The binder covers a patch of strands and loops on a CheW-like domain-containing protein from unclassified Deltaproteobacteria, where exposed aromatic and aliphatic side chains lie beside a strand's backbone. The binder is a nanobody, numbered sequentially along its chain, as is the target. All structures and changes in binding here are predicted, not measured.

Target sequence: MIQFFYRRPKFPVLCDVQGVLIGAGTPRQFSDAIGSIKLPAGGHLPLIDAAAEGWTLVVDYMTVSPLTSKKRWTKKEVIAVFNGSKTARRAGLEYPLRSLSSKRFDRILRDIVKLVLNANKLVERDRAT

Starting nanobody: QVQLVESGGGLVQAGGSLRLSCAASGSISSIYVVGWYRQAPGKQRELVAVIFDKGTTLYADSVEGRSTISSDNAKNTVYLQLSSLKPEDTAVYYCNANLGRSSLTADGNGYWGQGTQVTVSS

Predicted complex (target, then binder):
């Protein structure tokens, strides 16, 4: 379902769907997660990869493109995306800003993706009840 | 099969403008997306801008605000207007046409033109 234009992001990835975050460790997991939710028509959604590179999900084409207005992300920026998200707030989660020099970006992204996946499982259960 | 011919390159002073053209012929009804790429000497080819079959456009950060990709369906031509040109825009510019969604990932799928040289002098 999801296509990649020209080249692929380095997984795991984090996609920001208007404050609701989608995290995935593989292209198939990402495709399944995106396919299970309603996306904004005409949306150009930011996506962050494990190499701190920014991408765009082009919703009308279900395509991840390397063409984006924000090409590089810092550790603090991706943490701010998570901490400010609806996903984190609804789950009562926060990623700490301390000890960042001892962690690589890809470790922080993997941690955040784990938190997002767990938080989304809780939302799925609440919606089913 | 599809044939692509680029034109409009040349020598231009910094701050100037050029319009590049990518004329398509052959079995063109299945073209899904046209991209402009460029390759400077000693560098890897990079994606500059794309236009999809329904008109959606995207731009590389390096040319955003200084470029416009557009199409003229009556002439089967895609244009890349470059303005405020800088010496670092010097490159061979190529267009590429991908047919259908299944050809999007890669790596040189689809059809390529032969390229047009853009040289920006200071």
């Amino acid at each position: 379902m999801i296509q990649f234009f020209y080249r692929r992001p380095k997984f795991p990835v984090l996609c920001d769907v208007q404050g609701v975050l989608i995290g995935a460790g593989t292209p198939r997991q990402f495709s399944d997660a995106i396919g299970s939710i309603k996306l904004p028509a005409g949306g150009h959604l930011p996506l962050i990869d494990a190499a701190a590179e920014g991408w765009t999900l082009v919703v009308d084409y279900m395509t991840v493109s390397p063409l984006t207005s924000k090409k590089r992300w810092t550790k603090k920026e991706v943490i701010a995306v998570f901490n400010g998200s609806k996903t984190a707030r609804r789950a009562g989660l926060e990623y700490p800003l301390r000890s960042l020099s001892s962690k690589r970006f890809d470790r922080i992204l993997r941690d955040i993706v784990k938190l997002v996946l767990n938080a989304n499982k809780l939302v799925e259960r609440d919606r089913a009840t | 099969q599809v044939q692509l011919v680029e034109s409009g390159g040349g020598l231009v002073q910094a701050g100037g403008s050029l319009r590049l053209s990518c004329a398509a012929s052959g079995s063109i009804s299945s073209i899904y997306v046209v991209g402009w790429y460029r390759q400077a000497p000693g560098k890897q080819r990079e994606l500059v801008a794309v236009i999809f079959d329904k008109g959606t456009t995207l731009y590389a950060d390096s040319v955003e605000g200084r470029s416009t990709i557009s199409s003229d369906n009556a002439k089967n031509t895609v244009y890349l207007q470059l303005s405020s040109l800088k010496p670092e825009d010097t490159a061979v510019y190529y267009c590429n046409a991908n047919l259908g969604r299944s050809s999007l990932t890669a790596d040189g799928n689809g059809y390529w033109g032969q390229g047009t040289q853009v040289t920006v002098s200071s």

At the start, binder Val33, Leu47, Val50 and Leu104 surround target Phe5. Binder Tyr37 and Leu47 meet target Tyr6, while binder Tyr32 and Phe52 lie against target Tyr61. Each trial makes replacements in the best design so far, called the parent.

## Trial 1: R101Q/A106S

R101Q/A106S leaves predicted affinity about level, so the parent stays. Both CDR3 positions are peripheral: residue 101 grazes target Gln3 and residue 106 grazes target Tyr6, before and after. Small polar changes there apparently cost little.

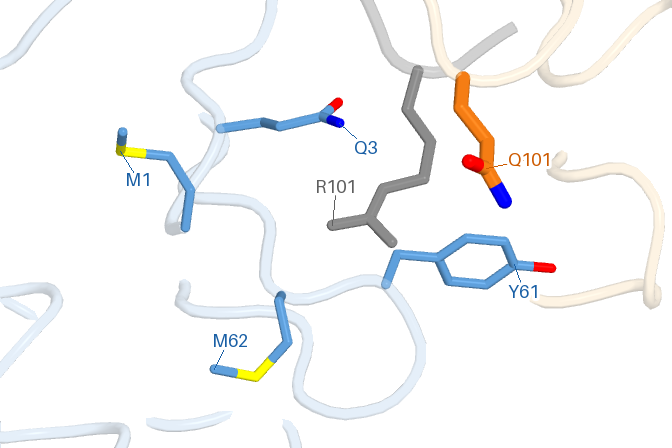
R101Q near target Gln3 and Tyr61, with the old side chain gray, the new one orange and target residues blue. Each close-up shows one of several predicted models, with close polar atoms joined by dashes; the text counts only contacts that most of the models share.

## Trial 2: K54M/R101Y/L104N

Carrying K54M/R101Y/L104N, the binder is predicted to interact far more weakly than the parent, and cannot be placed reliably. The parent's Leu104 rests on target Gln3 and Phe5. Polar asparagine plausibly suits that aromatic ring poorly, though the other replacements may contribute.

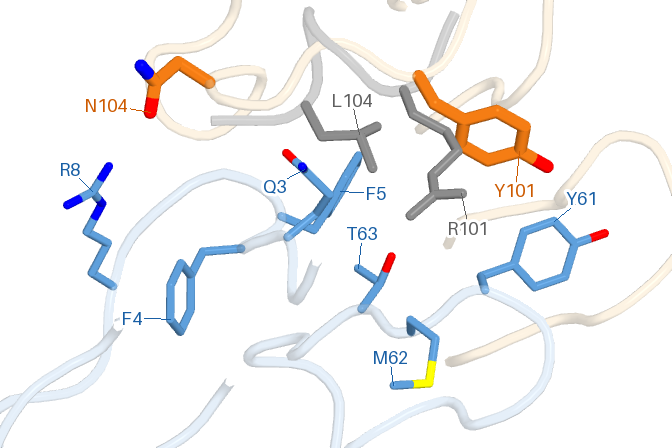
L104N and R101Y, overlaid on the parent's pose near target Gln3, Phe5 and Tyr61.

## Trial 3: T56M/L58F

The T56M/L58F variant's modelled affinity is far below the parent's, with no dependable binding position. In the parent's CDR2, Leu58 sits against target Leu67, and Thr56 skims target His44, Val58 and Tyr61. Both replacements add bulk, so crowding is a possible cause.

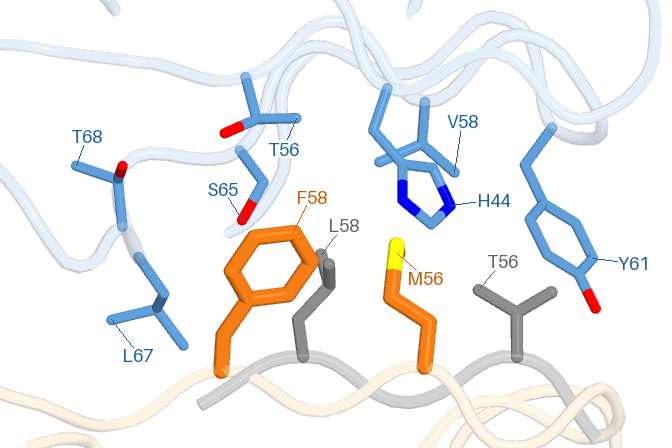
L58F and T56M near target His44, Val58, Tyr61 and Leu67.

## Trial 4: D107P

D107P is predicted to make a stronger binder, and becomes the parent. Residue 107 only brushes target Tyr6 either way, but binder Arg101 gains packing on target Gln3 and a hydrogen bond to the Tyr61 backbone, while binder Leu58 reaches target His44. Proline restricts backbone motion and may help by shaping CDR3.

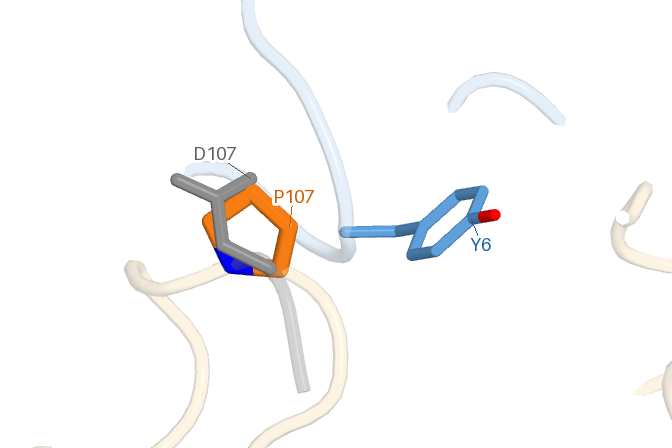
D107P beside target Tyr6.

## Trial 5: F52K/L58Y/R101L

Under F52K/L58Y/R101L, the interface is expected to become much weaker, and its geometry is uncertain. Binder Phe52 no longer offers a ring to target Tyr61, and position 58 grows beside target Leu67. Leucine also cannot supply Arg101's side-chain hydrogen bonds around target Tyr61. Any of these could matter.

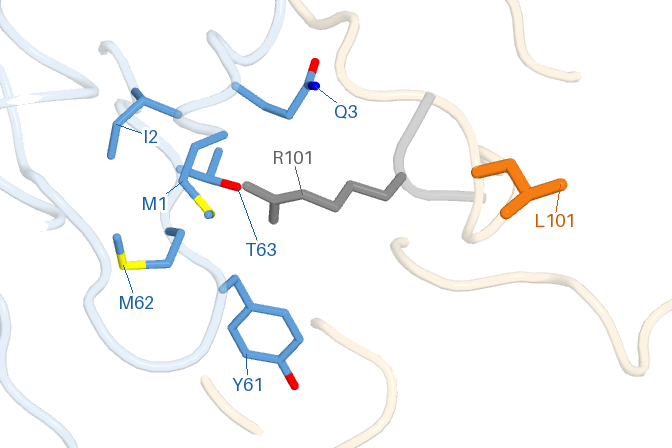
R101L, overlaid on the parent's pose near target Met1, Gln3, Tyr61, Met62 and Thr63.

## Trial 6: T105D/A106D

Set against the parent, T105D/A106D shows superior computed binding and is carried forward. Binder Thr105 hardly met the target. Asp105 packs against target Phe4, hydrogen-bonds with it backbone to backbone, and forms a salt bridge with target Arg8. Binder Asp106 remains marginal, and Arg101 loses contact with target Met62 and Thr63. The contacts point to Asp105, although the pair changed together.

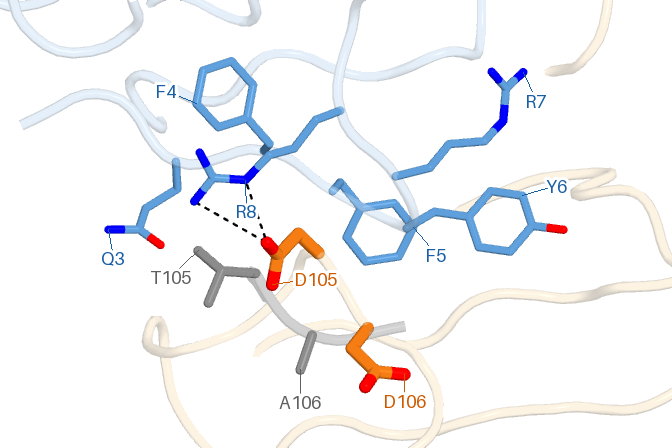
T105D and A106D along target Gln3 to Arg8.

## Trial 7: D105S

D105S brings a predicted loss of affinity, and is dropped. Serine keeps the backbone hydrogen bond with target Phe4 but gives up the packing there and the salt bridge to target Arg8. This lone replacement suggests that the aspartate side chain itself contributes.

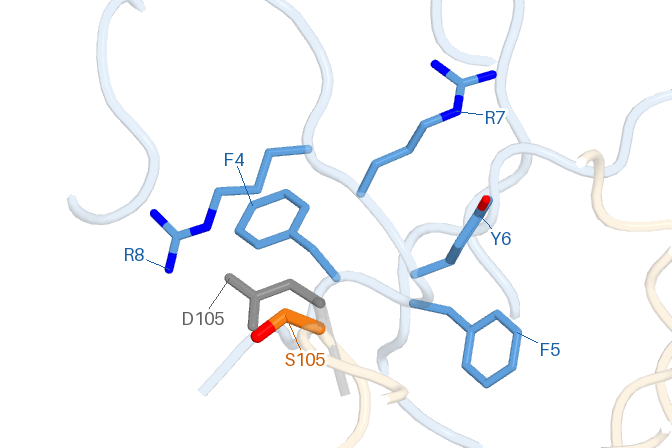
D105S near target Phe4 and Arg8.

## Trial 8: V33R/L58M

With V33R/L58M, the modelled interaction is far weaker than the parent's, and no trustworthy complex emerges. Binder Val33 in CDR1 lies against target Phe5, where a long, charged arginine would probably be hard to bury. Methionine may also fit target Val58 and Leu67 less well than leucine.

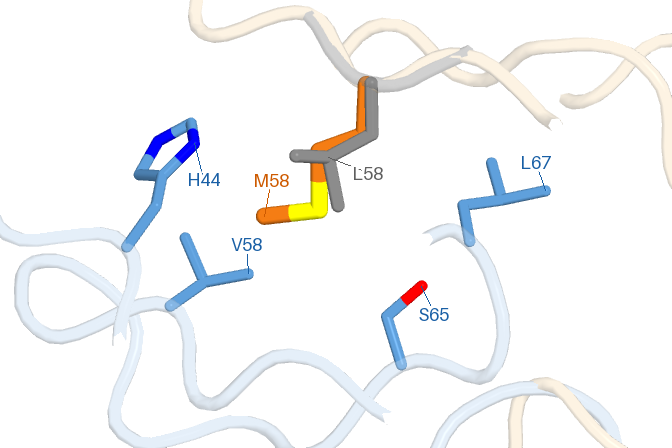
L58M, overlaid on the parent's pose near target His44, Val58 and Leu67.

## Trial 9: I31F/K54R/G108D

The I31F/K54R/G108D variant's predicted affinity is higher, making it the new parent. Binder Arg54 keeps lysine's backbone hydrogen bond to target Tyr61, adds packing against it, and hydrogen-bonds to the target Asp60 backbone. Binder positions 31 and 108 make no lasting contact before or after, but indirect effects from them cannot be excluded.

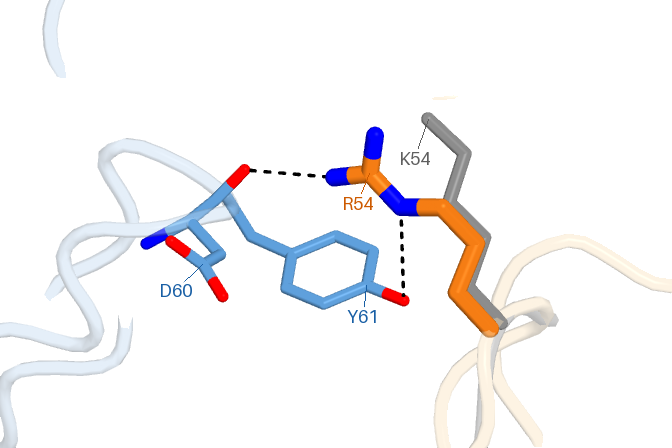
K54R beside target Asp60 and Tyr61.

## Trial 10: G55M

Built from that parent, G55M is predicted to be the weaker binder, and is not kept. Methionine, like glycine, only skirts target Tyr61. Binder Asp53 and Arg54 lose their hydrogen bonds to that tyrosine, despite some new packing nearby. Glycine probably permits a CDR2 turn that methionine disturbs.

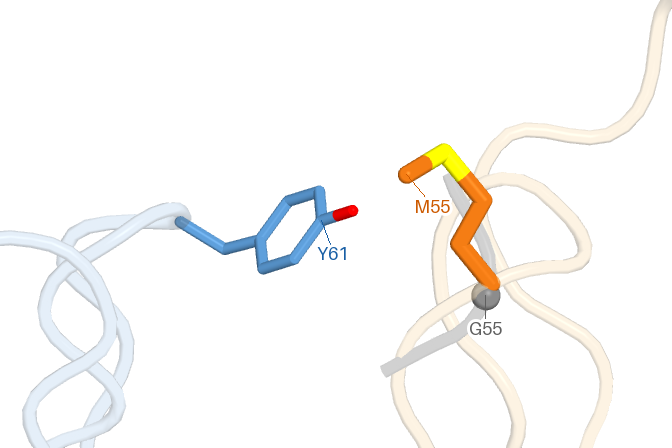
G55M beside target Tyr61.

## Trial 11: D105G

Under D105G, the computed interface becomes much weaker. The backbone bond with target Phe4 survives, but the packing and the salt bridge to target Arg8 disappear, as with serine. Glycine's flexibility may add to the cost by loosening CDR3.

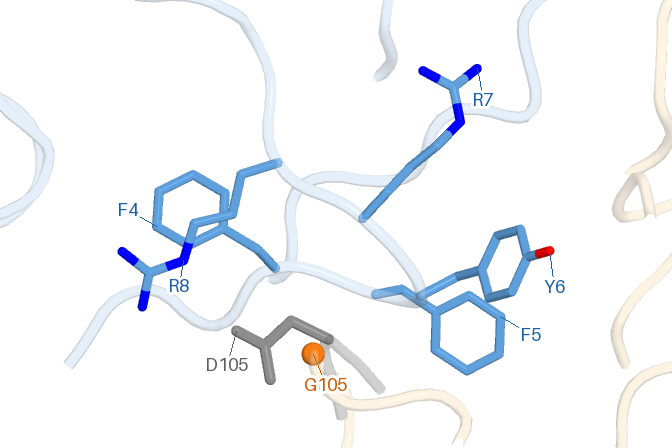
D105G near target Phe4 and Arg8.

## Trial 12: L99V/S103G

Compared with the parent, L99V/S103G is about indistinguishable in predicted binding, and is not adopted. Binder residue 99 has no steady hold on the target, and residue 103 just grazes target Gln3 in either form. Trimming them removes little from the interface.

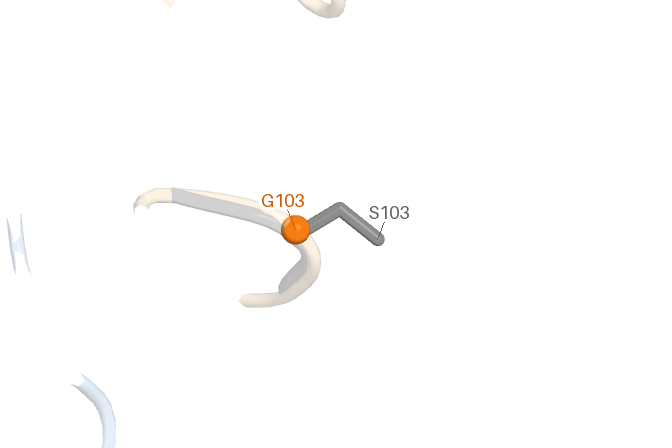
S103G, with no target residue close enough to be drawn.

## Trial 13: D53N/R54G

D53N/R54G gives rough parity in predicted affinity, so the parent stands. Binder Asn53 preserves the hydrogen bond to target Tyr61, and Gly54 preserves the backbone one. Arginine's packing and its bond to target Asp60 vanish at no evident net cost, which cautions against crediting it alone for trial 9.

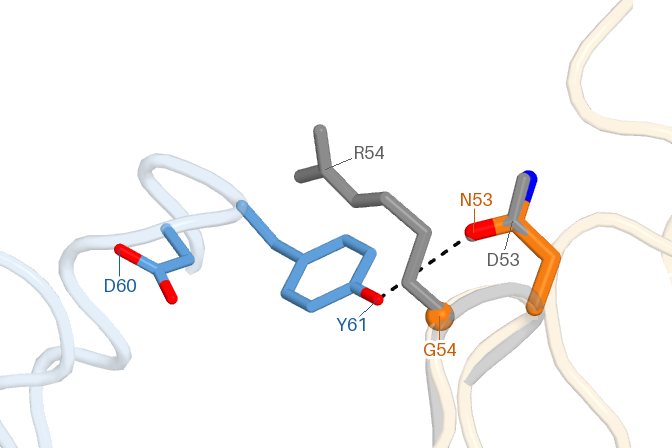
R54G and D53N beside target Asp60 and Tyr61.

## Trial 14: D105I/D106Y

Carrying D105I/D106Y, the binder is expected to hold the target more weakly than the parent does. Binder Ile105 packs on target Gln3 and Phe5 and adds a backbone bond with target Tyr6, while binder Tyr106 stays peripheral. However, the salt bridge to target Arg8 is gone, and binder Leu104 leaves Phe5. The new contacts apparently do not repay these losses.

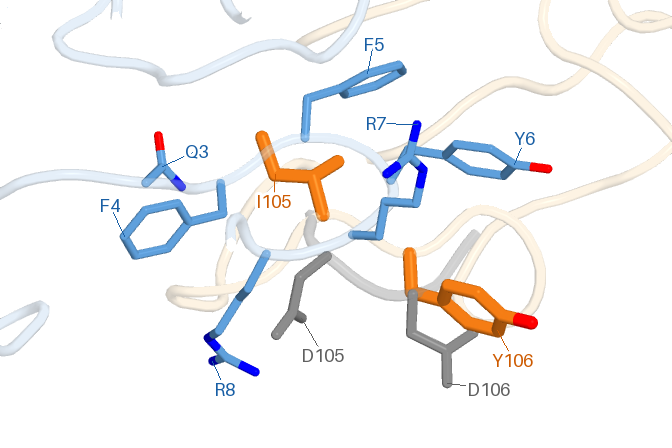
D105I and D106Y along target Gln3 to Arg8.

## Trial 15: R54I/D105I

For R54I/D105I, modelled affinity is far lower than the parent's. Binder Ile105 again forfeits the salt bridge and takes over target Phe5 from binder Leu104. Binder Ile54 retains its contacts with target Tyr61 but loses the bond to the Asp60 backbone. Glycine lost that bond too, so the contacts do not fully explain the size of this drop.

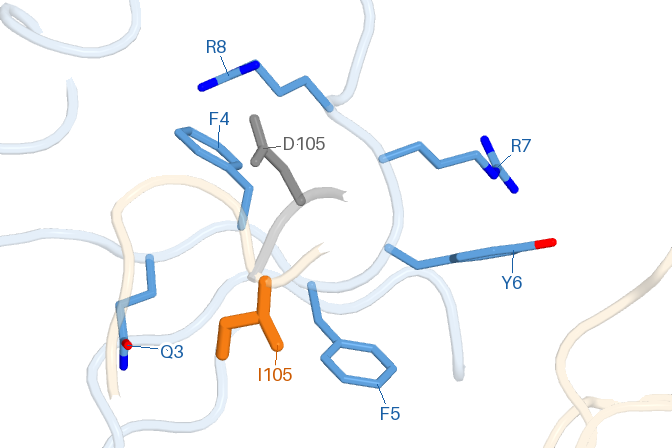
D105I near target Phe4, Phe5, Tyr6 and Arg8.

## Trial 16: Y32N/F52P

Y32N/F52P is predicted to be a much weaker binder, with no reliable placement on the target. Both replacements remove rings that lay against target Tyr61, and proline may also distort CDR2. Their shares cannot be separated.

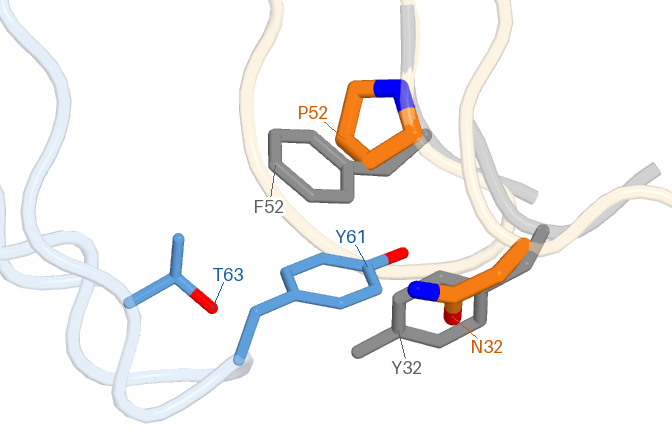
Y32N and F52P, overlaid on the parent's pose near target Tyr61 and Thr63.

## What the target favors

The best design comes from trial 9 and carries I31F/K54R/T105D/A106D/D107P/G108D. Its interface is confidently modelled, and its predicted binding is far stronger than at the start.

Final nanobody: QVQLVESGGGLVQAGGSLRLSCAASGSISSFYVVGWYRQAPGKQRELVAVIFDRGTTLYADSVEGRSTISSDNAKNTVYLQLSSLKPEDTAVYYCNANLGRSSLDDPDNGYWGQGTQVTVSS

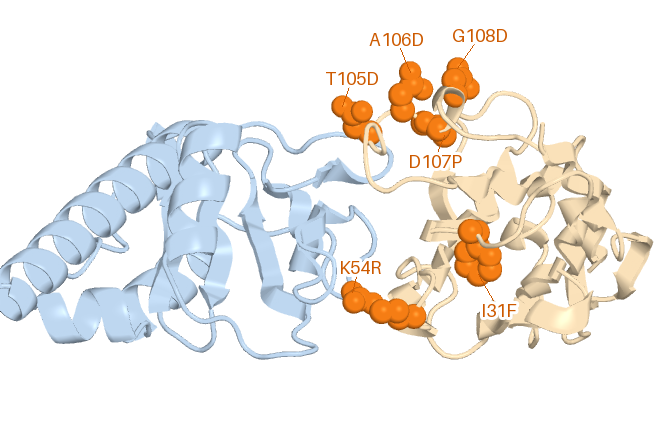
The final complex, target pale blue and binder pale orange, with side chains that differ from the start as orange spheres.

The predictions favor aspartate at binder position 105, packing on target Phe4 and pairing with target Arg8. Serine, glycine and both isoleucine-bearing variants fare worse. They also favor Pro107, which rests on target Tyr6 in the final design, and Gly55 in CDR2.

Around target Phe5 and Leu67, they support keeping the aliphatic binder residues Val33, Leu58 and Leu104. At target Tyr61, they support the aromatic binder residues Tyr32 and Phe52, with a hydrogen-bonding side chain at position 53. This evidence comes from combined replacements, so it is less specific. Binder Tyr37, Leu47 and Val50 add to the hydrophobic contact but are untested.

Peripheral binder positions 99 and 103 appear to tolerate smaller residues. The changes to avoid are those that put charge against target Phe5, strip the rings from around target Tyr61, add bulk beside target Leu67, or give up the salt bridge to target Arg8.